The target was a transcription regulator from Amycolatopsis, annotated as containing a PadR N-terminal domain; the sequence used may represent just one domain of the protein.

Target sequence: MRAAREMDRLATTFLIGGTDARFTAVALRRDTGLRSSRMLPLLDEMKRLGWITTEWPETDPARAQCYYRLTERGREELSDA

The site comprised a helical stretch of the target (D8, R9, T12, T13, L15, I16 and G17), the loop after it (G18, T19 and D20), and a second helical segment (R30, D31 and T32). The binder was an 85-residue minibinder that faced this site with its third and fourth helices.

Starting binder sequence: SEAEEVYRRLRAALEEFRRELPEIFREFERFLREAARRGEPFDPARFFNRQYDRFSKDDRRRVLRFFLRLRDLLQELRRAMRRQQ

The two are predicted to dock like this:
């Protein structure tokens, strides 16, 4: 029940952004209200299912920031729910 | 023109939202005005999630549908305006 609601918030955030939107973890926490300890396992599960992907626009690890983005598969499967 | 037609569809979508969910639409307008006053980005997901526990399941679905349609229309408008340059 609680995990399903948390996933729903995260999925809804990605759906509203669409496949063109890129999110940092900070932006996702801001938009969902979830703590990292709750959000990160959900993001890992969404990656495993192919619903989101990660992007690293910088190659320098000291300045690199991971971005999350909805895949087309995620858009389709999450919209049907 | 293309941009004018997309703008008309955007206005129609907003009127439908206002007509179907007038209280939620009023709160959304208030949220947008405050965000604009603070220089904050347009972020419907933040509005949706702040109101999450207040929405019925049916209202959440309807609001999400409206936001997805608004997102698509705004993207179309940006593309149409760019093509007019």
């Amino acid at each position: 029940m609680r995990a399903a609601r948390e996933m729903d918030r995260l999925a809804t955030t990605f759906l509203i952004g669409g496949t063109d939107a890129r999110f940092t973890a900070v932006a996702l926490r801001r938009d969902t209200g979830l703590r990292s300890s709750r959000m990160l396992p959900l993001l890992d599960e969404m990656k495993r299912l192919g619903w989101i992907t990660t992007e690293w626009p910088e190659t320098d690890p000291a300045r690199a920031q991971c971005y999350y983005r909805l895949t087309e598969r995620g858009r389709e499967e999450l919209s049907d729910a | 023109s293309e941009a004018e037609e997309v703008y008309r569809r955007l206005r129609a979508a907003l009127e439908e939202f206002r007509r179907e969910l007038p209280e939620i639409f009023r709160e959304f307008e208030r949220f947008l005005r405050e965000a604009a006053r603070r220089g904050e980005p347009f972020d419907p997901a933040r509005f949706f999630n702040r109101q999450y526990d207040r929405f019925s399941k049916d209202d959440r679905r309807r609001v999400l549908r409206f936001f997805l349609r608004l997102r698509d229309l705004l993207q179309e408008l940006r593309r149409a305006m760019r093509r007019q340059q």

All structures and changes in binding came from a computational model that assessed predicted interfaces, and none was measured. Each design introduced one swap into the template, meaning the best binder found up to that point.

## Design 1: position 49

Carrying N to G at position 49, the binder was predicted to bind more weakly than the template. In helix 3, N49 had formed hydrogen bonds with the target's T13 and the backbone of D31, while resting against D31 and T32. The glycine variant could not be placed reliably on the target. Glycine has no side chain to make these bonds and tends to loosen helices, and either effect could have contributed.

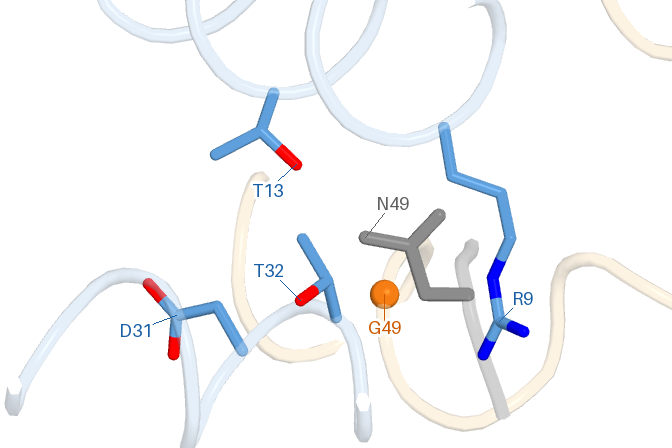
N to G at binder position 49 near target R9, T13, D31 and T32, with the old side chain in gray, the new residue in orange and the target's residues in blue. Only one of the repeated predictions is pictured each time, with dashes for its possible hydrogen bonds; the text follows the consensus of the predictions, so the two can differ.

## Design 2: position 53

The variant with D to A at position 53 was also a weaker binder in the model. D53, on helix 3, had formed salt bridges with the target's R5 and R9. Alanine cannot pair with either arginine, which probably accounted for the decline, although no dependable pose was available to confirm it.

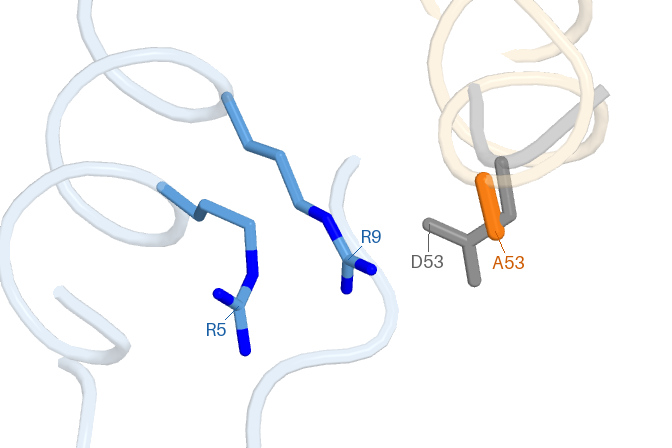
D to A at binder position 53, shown with target R5 and R9.

## Design 3: position 60

For R to F at position 60, binding was expected to be weaker than the template's. R60, on helix 4, had only grazed the target's D8, and the variant's placement was uncertain. So faint a contact explained little, though an uncharged ring may have been less suited than arginine to the neighbourhood of an aspartate.

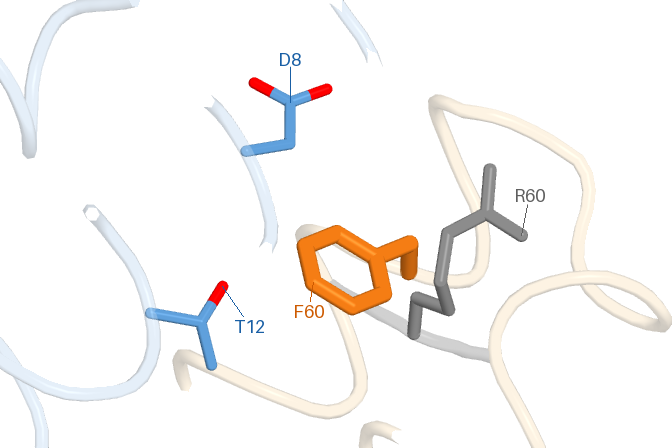
R to F at binder position 60, shown with target D8 and T12.

## Design 4: position 49

Swapping N to V at position 49 hurt predicted binding. Valine is close to asparagine in size but lacks the amide that had bonded to the target's T13 and D31, and no convincing complex emerged. Taken with the glycine result, this suggested that the position needed hydrogen bonding, although neither replacement is especially favorable in a helix.

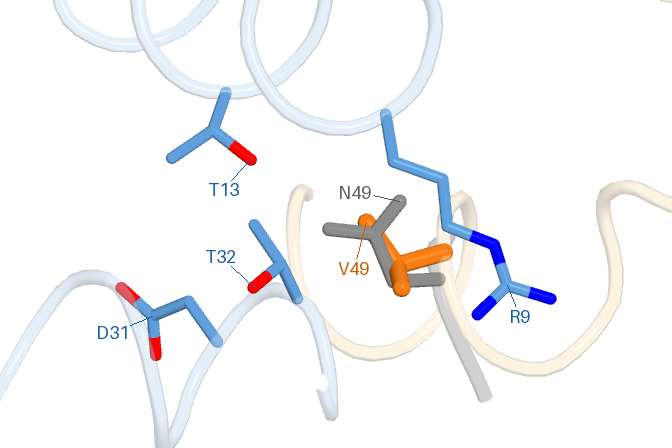
N to V at binder position 49, shown with target R9, T13, D31 and T32.

## Design 5: position 67

In the computational screen, F to W at position 67 was predicted to weaken binding. F67, on helix 4, had lain against the target's I16, whereas the tryptophan variant had no well-defined pose. Tryptophan is also aromatic, but its larger double ring may have fitted poorly in the space beside that isoleucine.

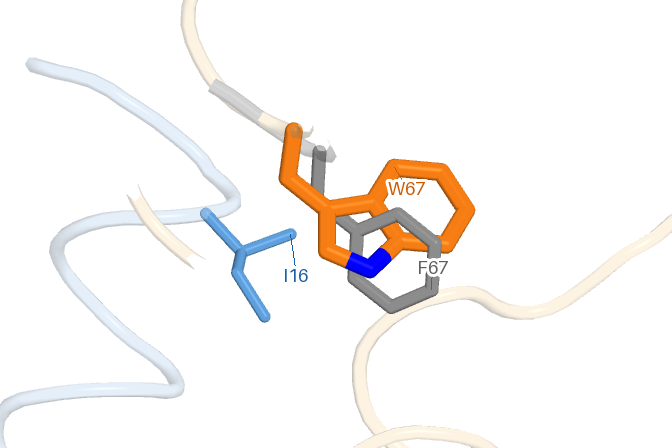
F to W at binder position 67, shown with target I16.

## Design 6: position 46

With R to L at position 46, the binder was predicted to bind more strongly than the template. R46, on helix 3, had pressed against the target's R30, bringing two positive charges together. Leucine kept the contact without the charge, plausibly removing repulsion while still covering the nonpolar part of the target's arginine. The binder's N49 lost its contact with target T32, but the net effect was favorable, and this design became the template.

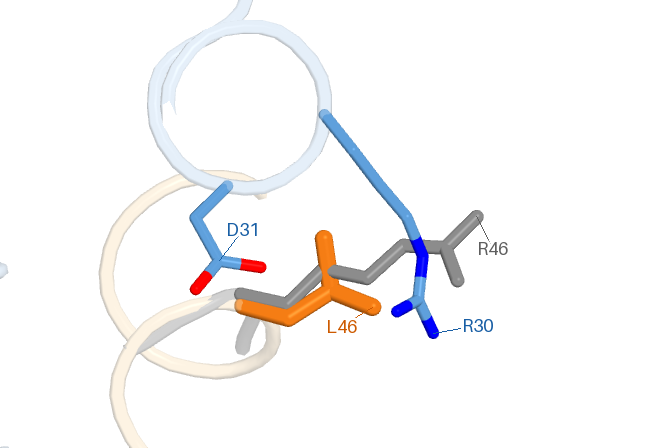
R to L at binder position 46, shown with target R30 and D31.

## Design 7: position 71

The variant with R to L at position 71 was modelled as a far weaker binder than the new template. From helix 4, R71 had donated a hydrogen bond to the backbone of the target's L15 and touched I16. The variant could not be positioned with confidence. Backbone carbonyls near the end of a helix often lack partners, and leucine had neither the reach nor the donor group to supply one.

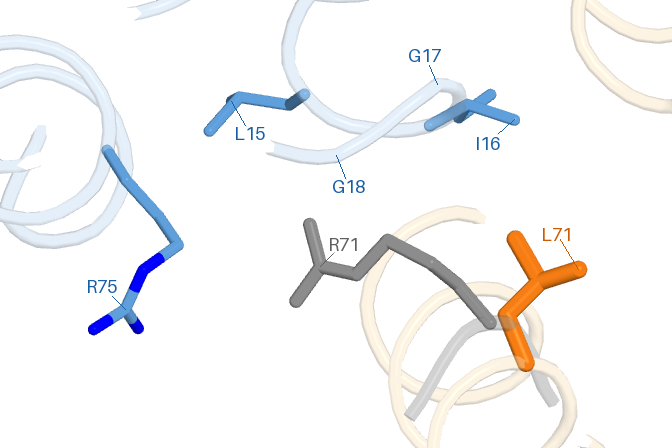
R to L at binder position 71, shown with target L15, I16, G17, G18 and R75.

## Design 8: position 67

For F to L at position 67, the expected binding was much weaker than the template's. Leucine kept the hydrophobic character of the side chain that had met the target's I16, yet the model found no reliable arrangement for the pair. With both a larger and a smaller residue faring worse, the size and flat shape of phenylalanine appeared to matter.

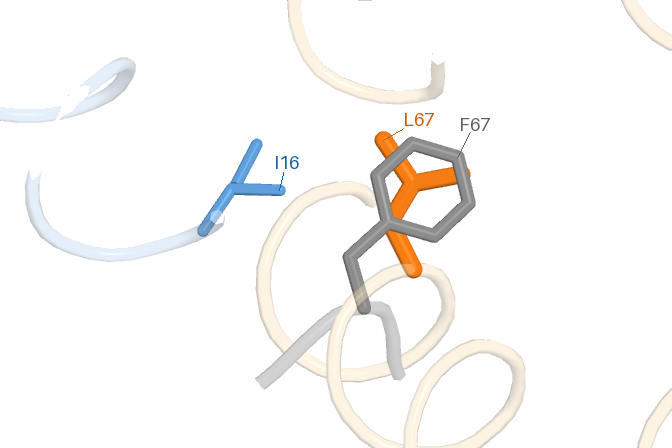
F to L at binder position 67, shown with target I16.

## Design 9: position 67

Changing F to K at position 67 sharply reduced predicted binding, and the variant's pose was unresolved. Lysine replaced the ring that had met the target's I16 with a flexible, charged chain. It probably lost the close fit, and may also have paid a penalty for placing a charge against a nonpolar surface.

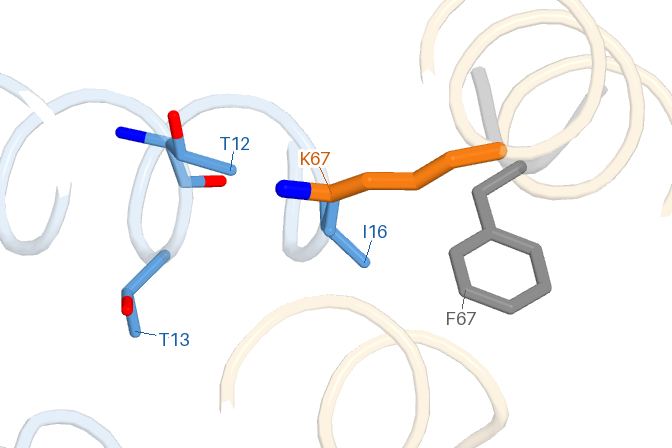
F to K at binder position 67, with the variant laid onto the earlier design's pose beside target T12, T13 and I16.

## Design 10: position 46

The screen predicted that L to A at position 46 would greatly weaken binding. L46 had leaned on the target's R30, and the alanine variant gave no trustworthy complex. Since alanine is also uncharged, avoiding repulsion seemed to be only part of leucine's advantage. The position probably also needed enough nonpolar bulk to reach the target.

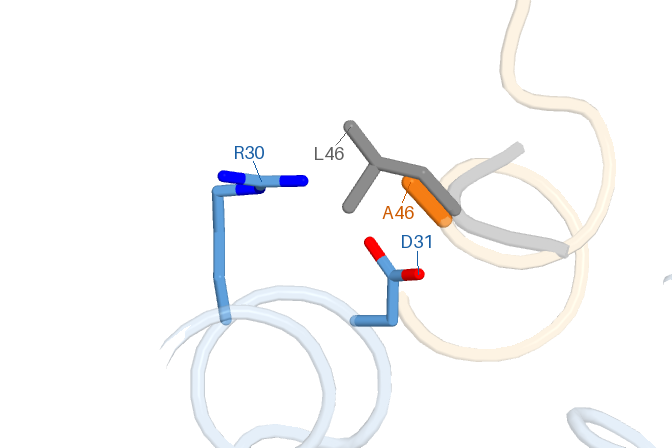
L to A at binder position 46, shown with target R30 and D31.

## Design 11: position 68

Carrying L to F at position 68, the binder was predicted to hold the target more tightly than the template did. This helix 4 position contacted the target's L15 and I16 both before and after the swap, so the larger ring may simply have covered the same hydrophobic patch more fully. The binder's D53 also regained a salt bridge with target R5. This design became the template, retaining L46.

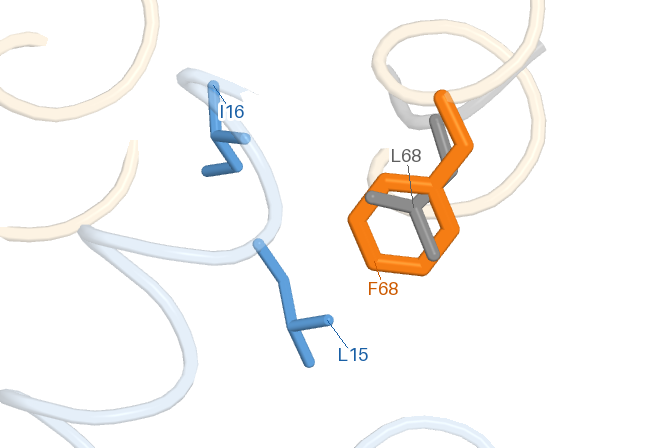
L to F at binder position 68, shown with target L15 and I16.

## Design 12: position 20

The variant with E to R at position 20 was a stronger binder by prediction. The binder's residue 20 lay in helix 1 and made no consistent contact with the target in either form, so the contacts did not explain the gain. An indirect effect on the binder's fold or overall charge was possible. The swap joined L46 and F68 in the template.

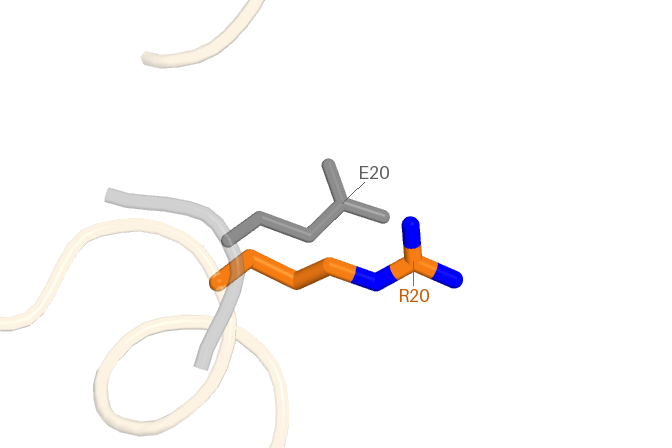
E to R at binder position 20, with no target residue close enough to be drawn.

## Design 13: position 71

For R to N at position 71, binding was expected to fall far below the template's. Here R71 had bonded to the backbone of the target's L15 and lain along G17 and G18, while the variant's location remained uncertain. Asparagine can donate hydrogen bonds but is much shorter and uncharged. Together with the leucine result, this pointed to a need for arginine's reach and perhaps its charge.

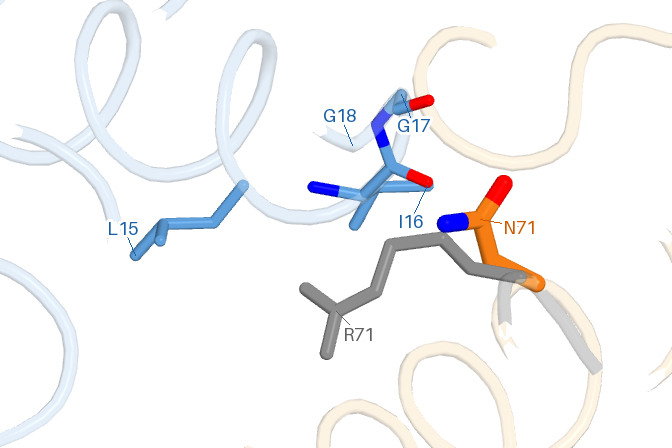
R to N at binder position 71, shown with target L15, I16, G17 and G18.

## Design 14: position 48

Swapping F to H at position 48 did considerable harm to predicted binding. F48, on helix 3, had covered the target's T12 and I16, and no credible pose was obtained with histidine. Its smaller, more polar ring was presumably a poorer match for the methyl groups of these two residues.

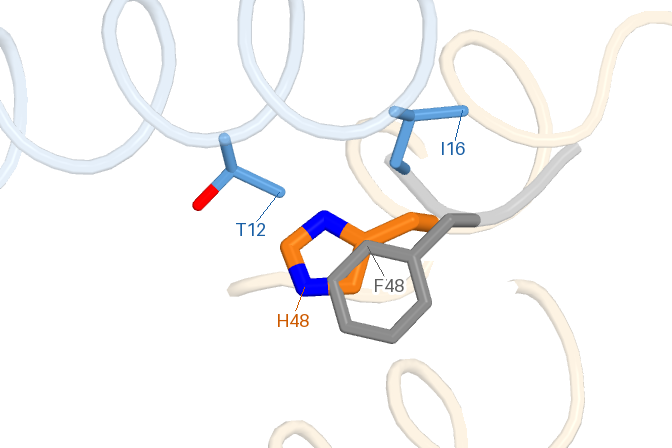
F to H at binder position 48, shown with target T12 and I16.

## Design 15: position 67

Screened again in the current template, F to L at position 67 was predicted to weaken binding greatly. This time the contacts could be examined: leucine only brushed the target's I16, where phenylalanine had sat firmly, and the binder's N49 lost contact with target R9. This supported the inference that leucine filled the space inadequately, even with F68 next door.

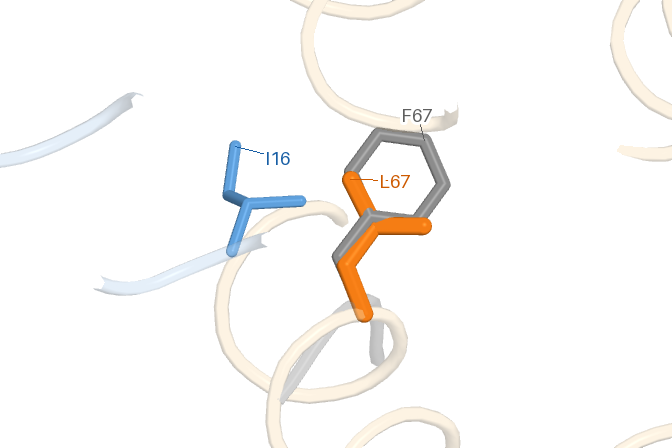
F to L at binder position 67 in the later template, shown with target I16.

## Design 16: position 44

With P to A at position 44, the binder was expected to be much weaker than the template. P44, at the start of helix 3, had touched the target's I16, and the variant could not be located securely on the target. Proline offers a small nonpolar ring and restrains the backbone, so alanine may have cost both contact and local rigidity.

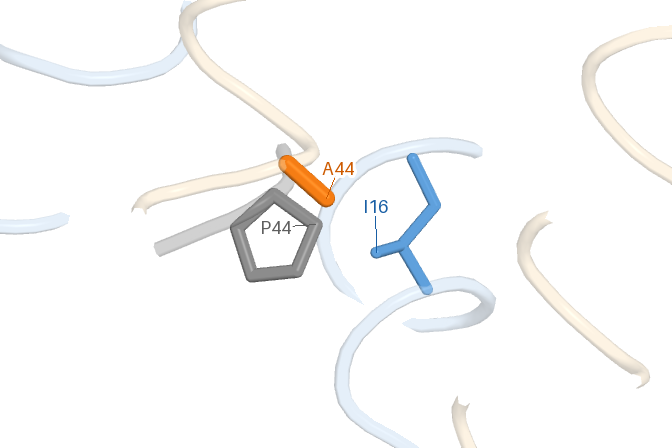
P to A at binder position 44, shown with target I16.

## Design 17: position 43

The variant with D to N at position 43 was computed to be a far weaker binder. D43, in the loop before helix 3, had sat close to the like-charged D31 of the target. Asparagine turned this into a hydrogen bond, and the binder's L64 gained contact with target T12, so the contacts did not account for the loss. One possibility was that aspartate better stabilized the start of the helix, as it often does.

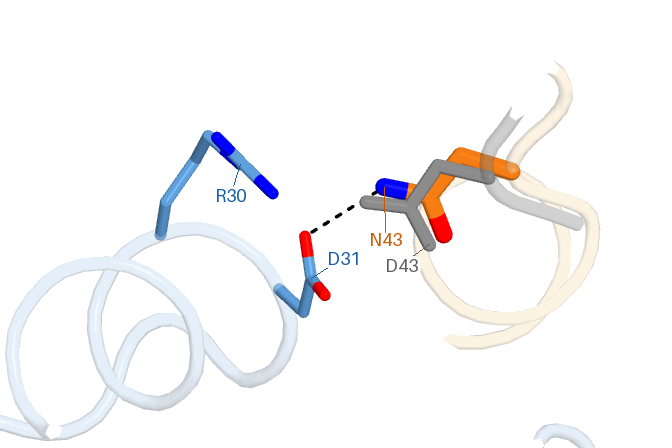
D to N at binder position 43, shown with target R30 and D31.

## The final binder

The best binder overall was design 12, which combined R to L at position 46, L to F at position 68 and E to R at position 20. It was predicted to bind far better than the starting design, and its interface was modelled with confidence.

Final binder sequence: SEAEEVYRRLRAALEEFRRRLPEIFREFERFLREAARRGEPFDPALFFNRQYDRFSKDDRRRVLRFFFRLRDLLQELRRAMRRQQ

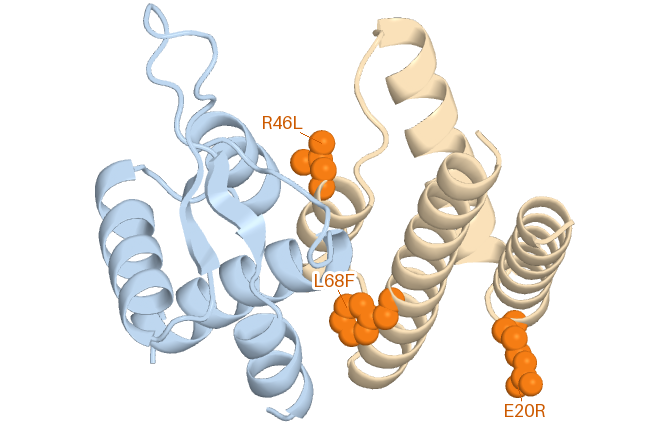
The whole final complex, with the target in pale blue, the binder in pale orange and the side chains that differ from the start as orange spheres.

## What the target favored

The predictions favored a closely fitted nonpolar cluster around the target's I16, formed by binder P44, A45, F48, L64, F67 and F68. Phenylalanine was preferred to every alternative tried at positions 48, 67 and 68, as was proline at 44. Against the target's R30, position 46 did best with leucine, which offered bulk without a positive charge.

Polar contacts bordered this cluster. The model favored asparagine at binder position 49, bonding to target T13 and the D31 backbone, and arginine at 71, reaching the L15 backbone. Binder E40 paired with target R30, and binder Q75 and R78 engaged target D20, although these positions were not varied. Binder D43, R20, D53 and R60 were also preferred to their alternatives, but none had a clearly favorable contact in the final interface.

The predictions argued against smaller or more polar residues in the cluster, a larger ring at 67, a positive or very short side chain at 46, and loss of the hydrogen bonds at 49 and 71. They also cautioned against removing every like-charge pair on sight, since doing so with leucine at 46 improved predicted binding, whereas doing so with asparagine at 43 greatly reduced it.